A methionine on a loop of bacterial acylphosphatase offers a binder two things at once: a backbone that can pair with a strand, and a flexible, nonpolar side chain to pack against. It belongs to the site addressed here by a 65-residue minibinder.

Target sequence: MKEIKCKVSGKVQMVMFRDFVQRKARSLGLRGTVENLEDGSLEAVAQGKVEDLETLIEHLHKGPFLARVLRVDVSWREPNEEFQGFKIIY

Starting binder sequence: MKVFRYRGYLIVEFLDEDGRPYYIPFREEPDGYTMISPDGNPDAPTEADDVAEARRIIDEAERAQ

That methionine is target M14, and binder M35 forms a backbone hydrogen bond with it. The target also presents nonpolar surface at V15, M16, F65, L66 and Y90, and positive charge at K11, R18, R23 and R26. All structures, and all verdicts on whether binding rises, falls or holds, are computed rather than measured. Each trial alters the baseline, the best design so far, and every substitution is in the binder.

Trial 1 changes T to E at position 34 and M to Y at position 35, and the design is predicted to bind far more tightly. Both sit on the binder's fourth strand. T34 hydrogen bonds to target K11, whereas E34 meets that lysine with a salt bridge and still packs against target M14. Y35 keeps the backbone pairing and the packing on target M14 and M16, adding a hydrogen bond to target R18. Elsewhere, binder Y22 gains a hydrogen bond to target R23, and binder P42 loses its backbone bond to R18. Charge pairing and a broad aromatic ring plausibly both help, though their shares cannot be separated. Both substitutions are carried forward.

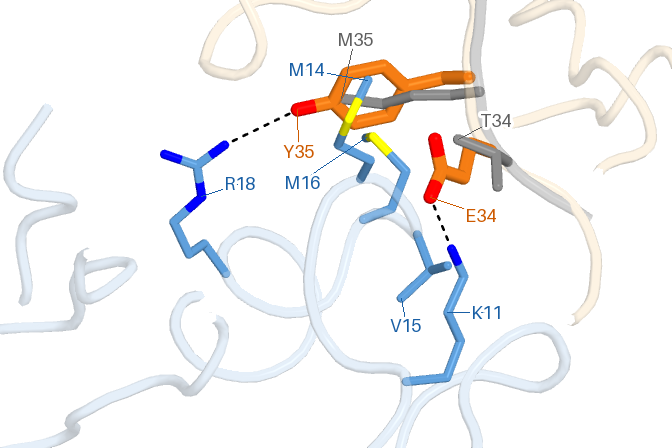
T to E at position 34 and M to Y at position 35, with old side chains gray, new ones orange, and target K11, M14, V15, M16 and R18 blue. Only one of the repeated predictions is pictured each time, with dashes for its possible hydrogen bonds; the text counts only contacts that most of the models share.

Trial 2 changes Y to H at both positions 22 and 33, giving a design predicted to bind much more weakly. On the third strand, H22 loses the tyrosine's hydrogen bond to target R23. On the fourth, H33 still touches target L66, but a smaller, more polar ring may cover a leucine less well. Either substitution could be responsible, and neither is kept.

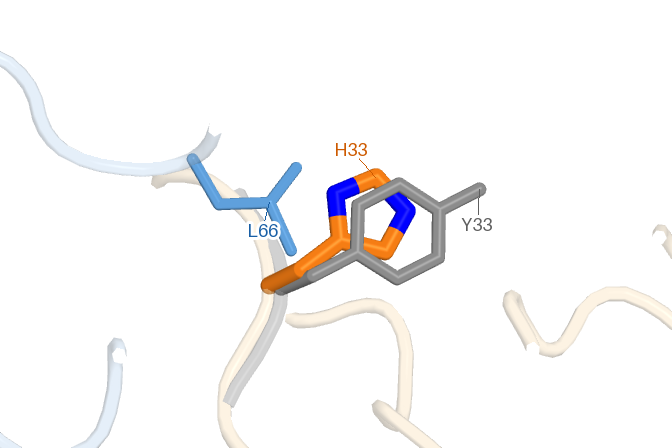
Y to H at position 33, beside target L66.

In trial 3, F to L at position 14, the binder is predicted to bind more weakly. This second-strand position packs against target M16 with either residue, while binder Y22 loses its bond to target R23. Methionine often lies favorably against aromatic rings, so leucine may make a poorer version of the same contact. F14 stays.

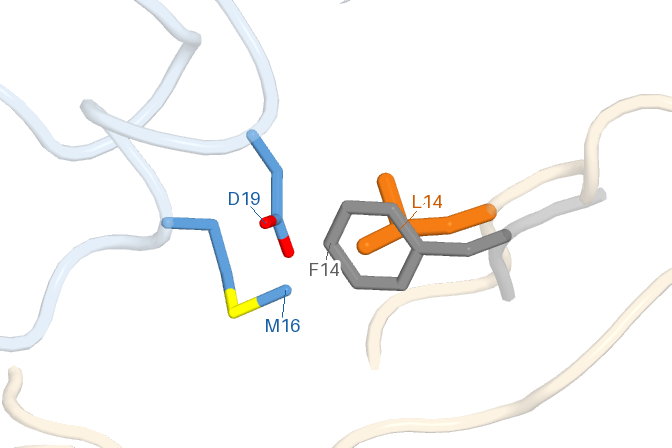
F to L at position 14, with target M16 and D19.

Trial 4 changes L to A at position 10, and the result is predicted to bind far more weakly. L10, on the second strand, only grazes target L66, yet the alanine variant has no reliable bound pose. So slight a contact does not explain the loss. The leucine may also support the binder's own fold, and it is retained.

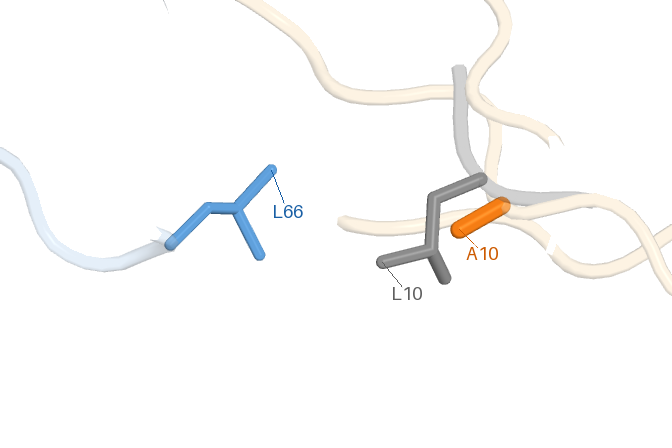
L to A at position 10, near target L66.

With Y to A at position 33, the design in trial 5 is predicted to bind much more weakly. Alanine still contacts target L66, but a methyl group offers far less surface than a ring, which suggests that the extent of packing matters here. The baseline keeps Y33.

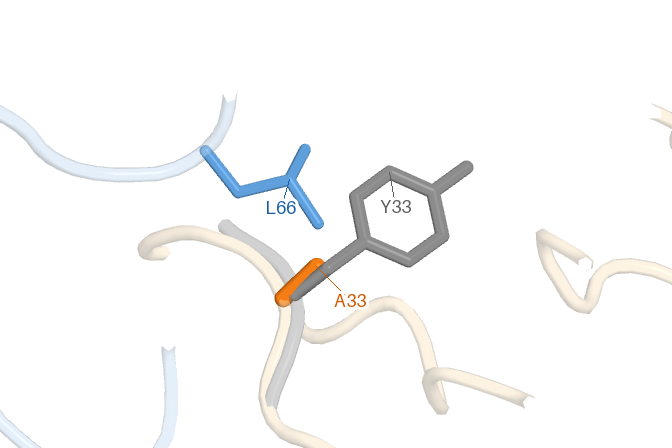
Y to A at position 33, beside target L66.

Trial 6 combines L to E at position 15 with Y to F at position 35 and is predicted to bind about as tightly as the baseline. Position 15 bonds to target R23 through its backbone, which glutamate preserves. F35 retains the backbone pairing and the packing on target M14 and M16 but, lacking a hydroxyl, drops the bond to target R18. Binder P42 regains its backbone bond to R18, and binder Y22 loses its bond to R23. The hydroxyl appears dispensable, at least in this combination. The baseline is unchanged.

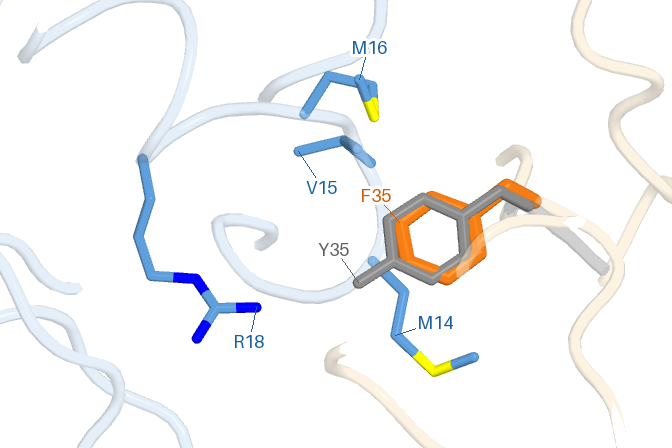
Y to F at position 35, with target M14, V15, M16 and R18.

Trial 7 changes M to Q at position 1, and the binder is predicted to bind more tightly. Both residues rest against target F65, so the contacts do not explain the gain. Glutamine may suit a chain end by lying along the ring while presenting its amide to water. Q1 joins the baseline.

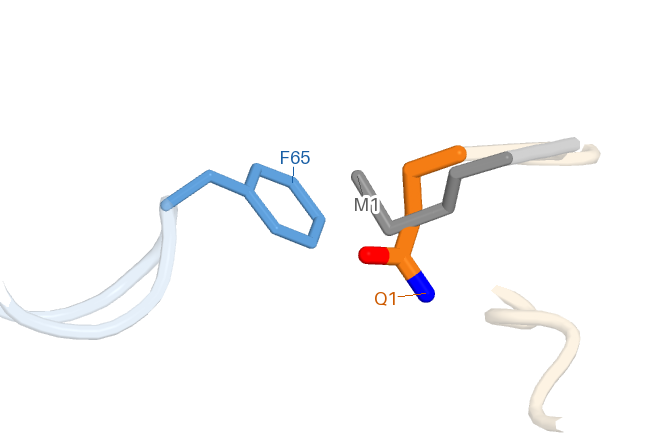
M to Q at position 1, beside target F65.

Trial 8 pairs V to R at position 12 with F to V at position 26, and this variant is predicted to bind far more weakly. In the baseline, V12 on the second strand packs against target F65, and F26 on the third covers target V15 and L66. The variant cannot be placed with confidence. A charge entering a nonpolar patch and the removal of a large ring are both plausible causes. Neither substitution is kept.

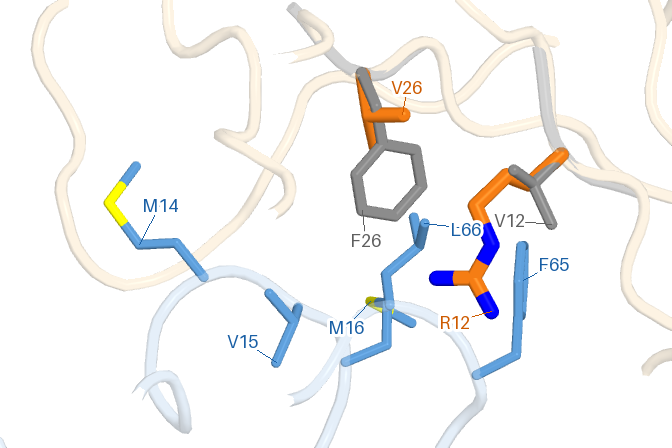
V to R at position 12 and F to V at position 26, laid onto the earlier design's pose, with target M14, V15, M16, F65 and L66.

In trial 9, Q to E at position 1 and L to K at position 10 yield a design predicted to bind much more weakly. Binder Q1 lies against target F65, and in this baseline binder L10 packs against target L66. With both charged, the modelled pose is uncertain. The cost of stripping water from charges beside nonpolar residues may be the reason, although neither substitution is isolated. The baseline stands.

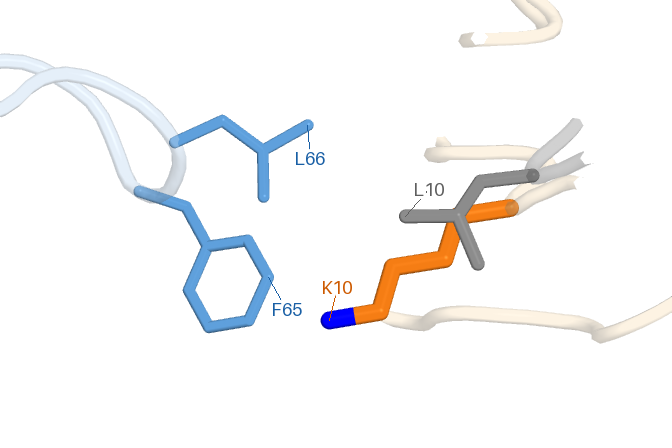
L to K at position 10, with target F65 and L66.

Trial 10, D to F at position 43, is predicted to bind far more weakly. This binder loop residue forms a salt bridge with target R18 and packs against target Y90. Phenylalanine keeps the Y90 contact but holds R18 only by a backbone hydrogen bond. Lost charge pairing may contribute, as may a poor fit of the ring in this loop. D43 stays.

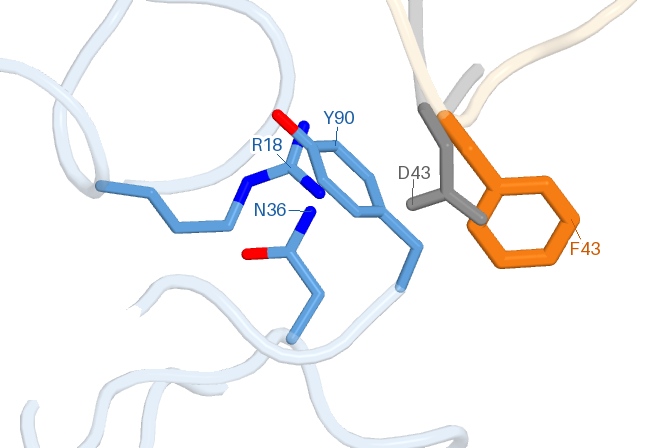
D to F at position 43, with target R18, N36 and Y90.

Trial 11 changes E to R at position 34 and P to V at position 42, and the design is predicted to bind more weakly. Both positions still pack against target M14, but the salt bridge to target K11 gives way to an arginine close to that lysine. Repulsion is the natural inference, though losing the loop's rigid proline could also matter. Both substitutions are dropped.

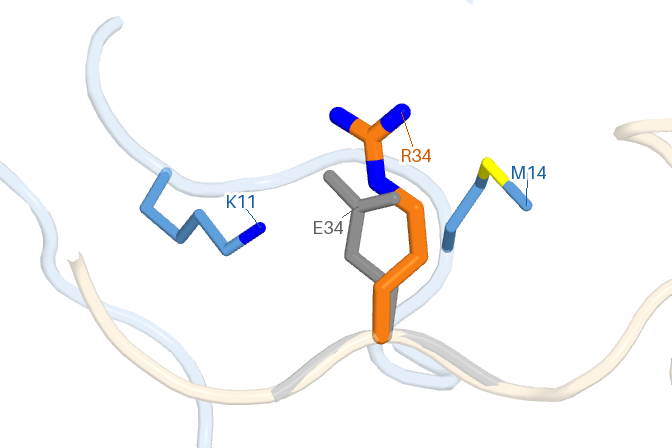
E to R at position 34, with target K11 and M14.

After L to R at position 10 and P to A at position 45, the binder in trial 12 is predicted to bind much more weakly. L10 contacts target L66 and the loop residue P45 contacts target M16, while the variant has no dependable pose. Alanine, lysine and arginine at position 10 all accompany large losses, suggesting a need for nonpolar bulk there. The role of P45 remains unresolved, and the baseline is retained.

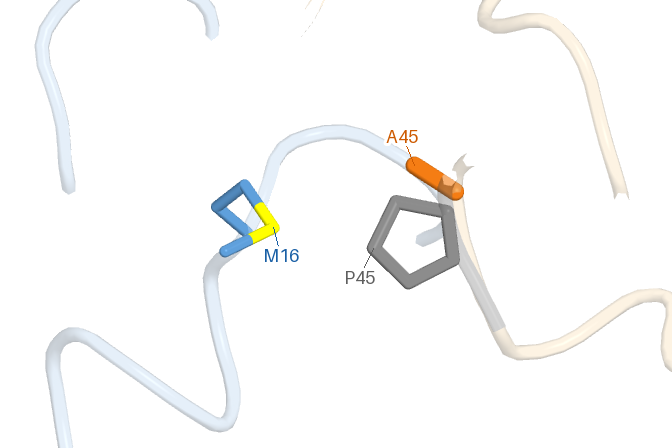
P to A at position 45, laid onto the earlier design's pose, beside target M16.

Trial 13 changes Y to V at position 35, and the variant is predicted to bind far more weakly. Y35 pairs with the backbone of target M14, packs on M14 and M16, and bonds to R18. Valine could in principle make the same backbone bond, yet no convincing complex emerges. Its short, branched side chain probably cannot span the target methionines as tyrosine, phenylalanine and methionine do. Y35 stays.

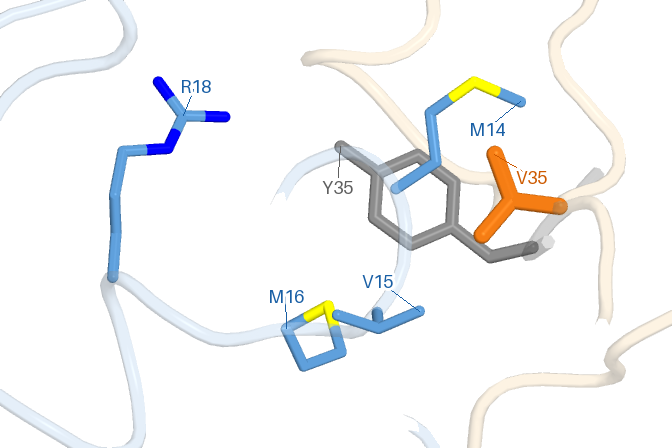
Y to V at position 35, with target M14, V15, M16 and R18.

In trial 14, D to T at position 43 gives a binder predicted to bind much more weakly. Like phenylalanine, threonine keeps the contact with target Y90 and has a backbone bond to target R18 in place of the salt bridge. Because threonine is small, bulk alone cannot explain both results, and the missing charge is a plausible contributor. The substitution is discarded.

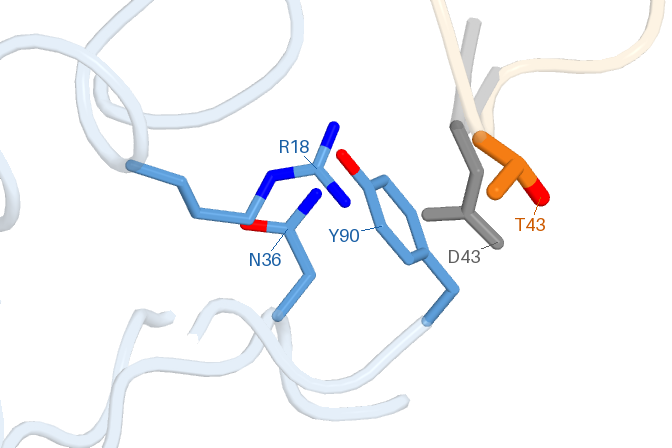
D to T at position 43, with target R18, N36 and Y90.

Trial 15, Q to L at position 1, is predicted to bind more weakly. Leucine packs against target F65 just as glutamine does, leaving the difference unexplained by contacts. Glutamine outperforms both methionine and leucine, so a greasier residue seems to bring no advantage at this terminus. Q1 remains.

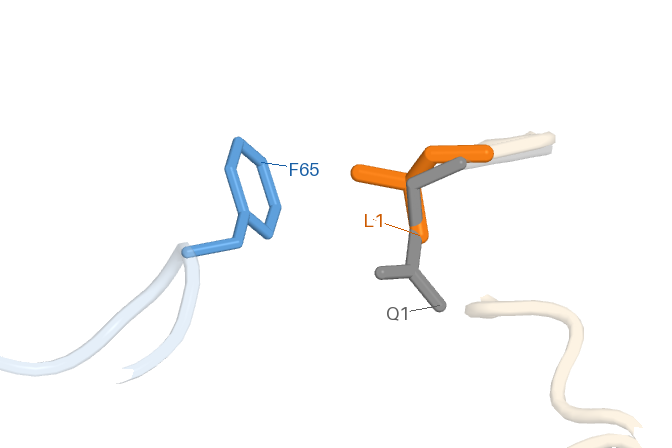
Q to L at position 1, beside target F65.

Trial 16 combines F to Y at position 14 with D to V at position 43, and predicted binding is about unchanged. Y14 keeps a ring against target M16, which binder F26 now also touches. V43 packs on target Y90 and bonds to target R18 through the backbone, without a salt bridge. Better packing around M16 might offset that loss, or valine might suit the loop better than phenylalanine or threonine. Either way, the charge is not an absolute requirement. Neither substitution is adopted.

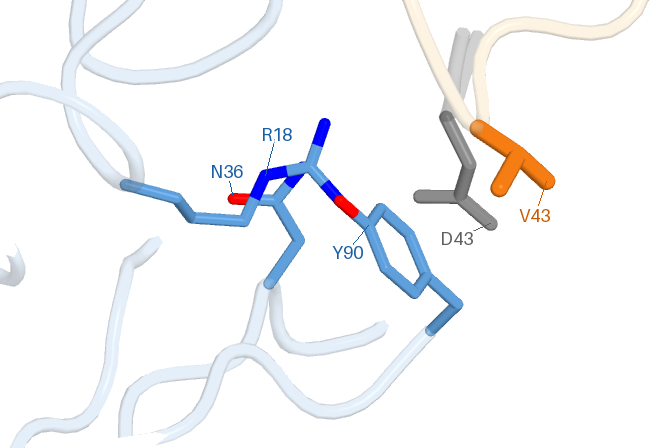
D to V at position 43, with target R18, N36 and Y90.

With P to G at position 42, trial 17 is predicted to bind about as tightly as the baseline. Proline packs against target M14, whereas glycine only brushes M14 and R18. Binder D43 also loses its salt bridge to R18 and its contact with target Y90. The contacts do not explain why this costs so little, and they caution against blaming the losses at position 43 on the salt bridge alone. P42 is retained.

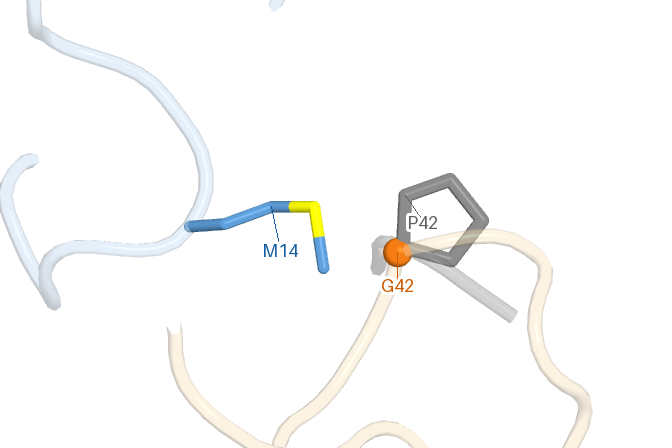
P to G at position 42, beside target M14.

Trial 18 changes Y to L at position 33, and the design is predicted to bind far more weakly. Tyrosine lies against target L66, while the leucine variant lacks a trustworthy pose. Together with the alanine and histidine variants, this suggests that nonpolar character is insufficient and that tyrosine's size and shape matter. Y33 stays.

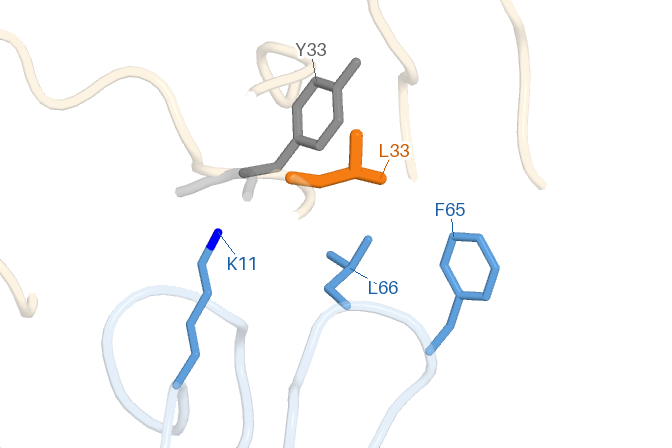
Y to L at position 33, with target K11, F65 and L66.

In trial 19, A to L at position 44, the binder is predicted to bind more tightly. Alanine in this loop makes no consistent contact with the target, whereas leucine reaches target Y90. The longer side chain probably helps by covering part of that aromatic ring. L44 is carried forward.

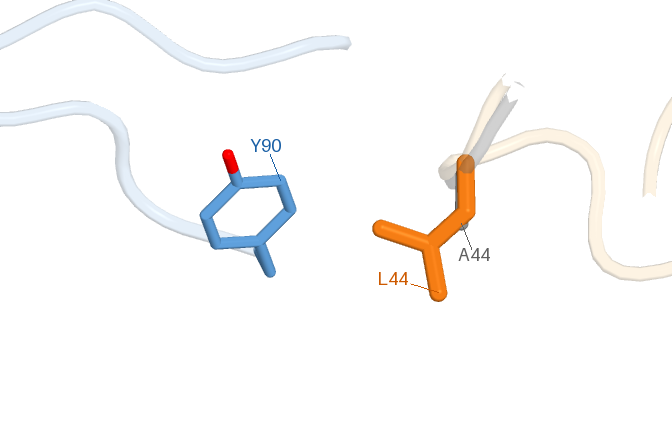
A to L at position 44, beside target Y90.

The best design overall carries M to Q at position 1, T to E at position 34, M to Y at position 35 and A to L at position 44. It is predicted to bind far more tightly than the starting binder, with a confidently modelled interface.

Final binder sequence: QKVFRYRGYLIVEFLDEDGRPYYIPFREEPDGYEYISPDGNPDLPTEADDVAEARRIIDEAERAQ

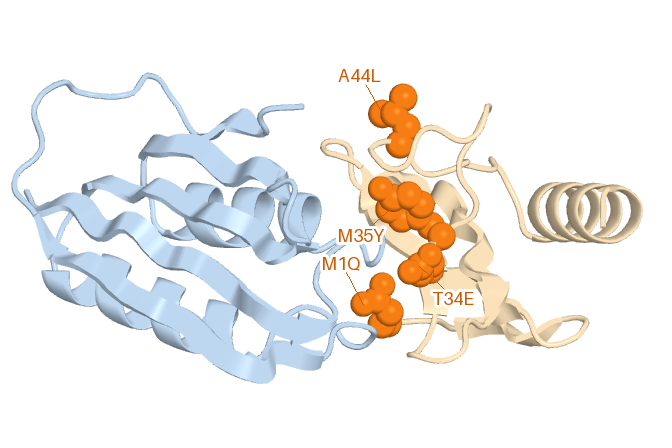
The whole final complex, with the target pale blue, the binder pale orange and the side chains that differ from the start as orange spheres.

Against this target, the predictions favor a binder strand that pairs with the backbone of target M14 and carries a large side chain, tyrosine or perhaps phenylalanine, at position 35. Around it they favor an aromatic ring at position 14 against target M16, tyrosine at 33 and leucine at 10 against target L66, and leucine at 44 against target Y90. Nonpolar residues also appear preferable at 12 and 26, though these were only changed together.

Among the polar positions, the predictions favor glutamate at 34 facing target K11 and neutral glutamine at 1 beside target F65. Aspartate is the safest choice at 43, near target R18, although its salt bridge is not always needed. They disfavor shrinking the binder's packing residues, placing charges against the target's F65 and L66 patch, and bringing a positive side chain close to target K11.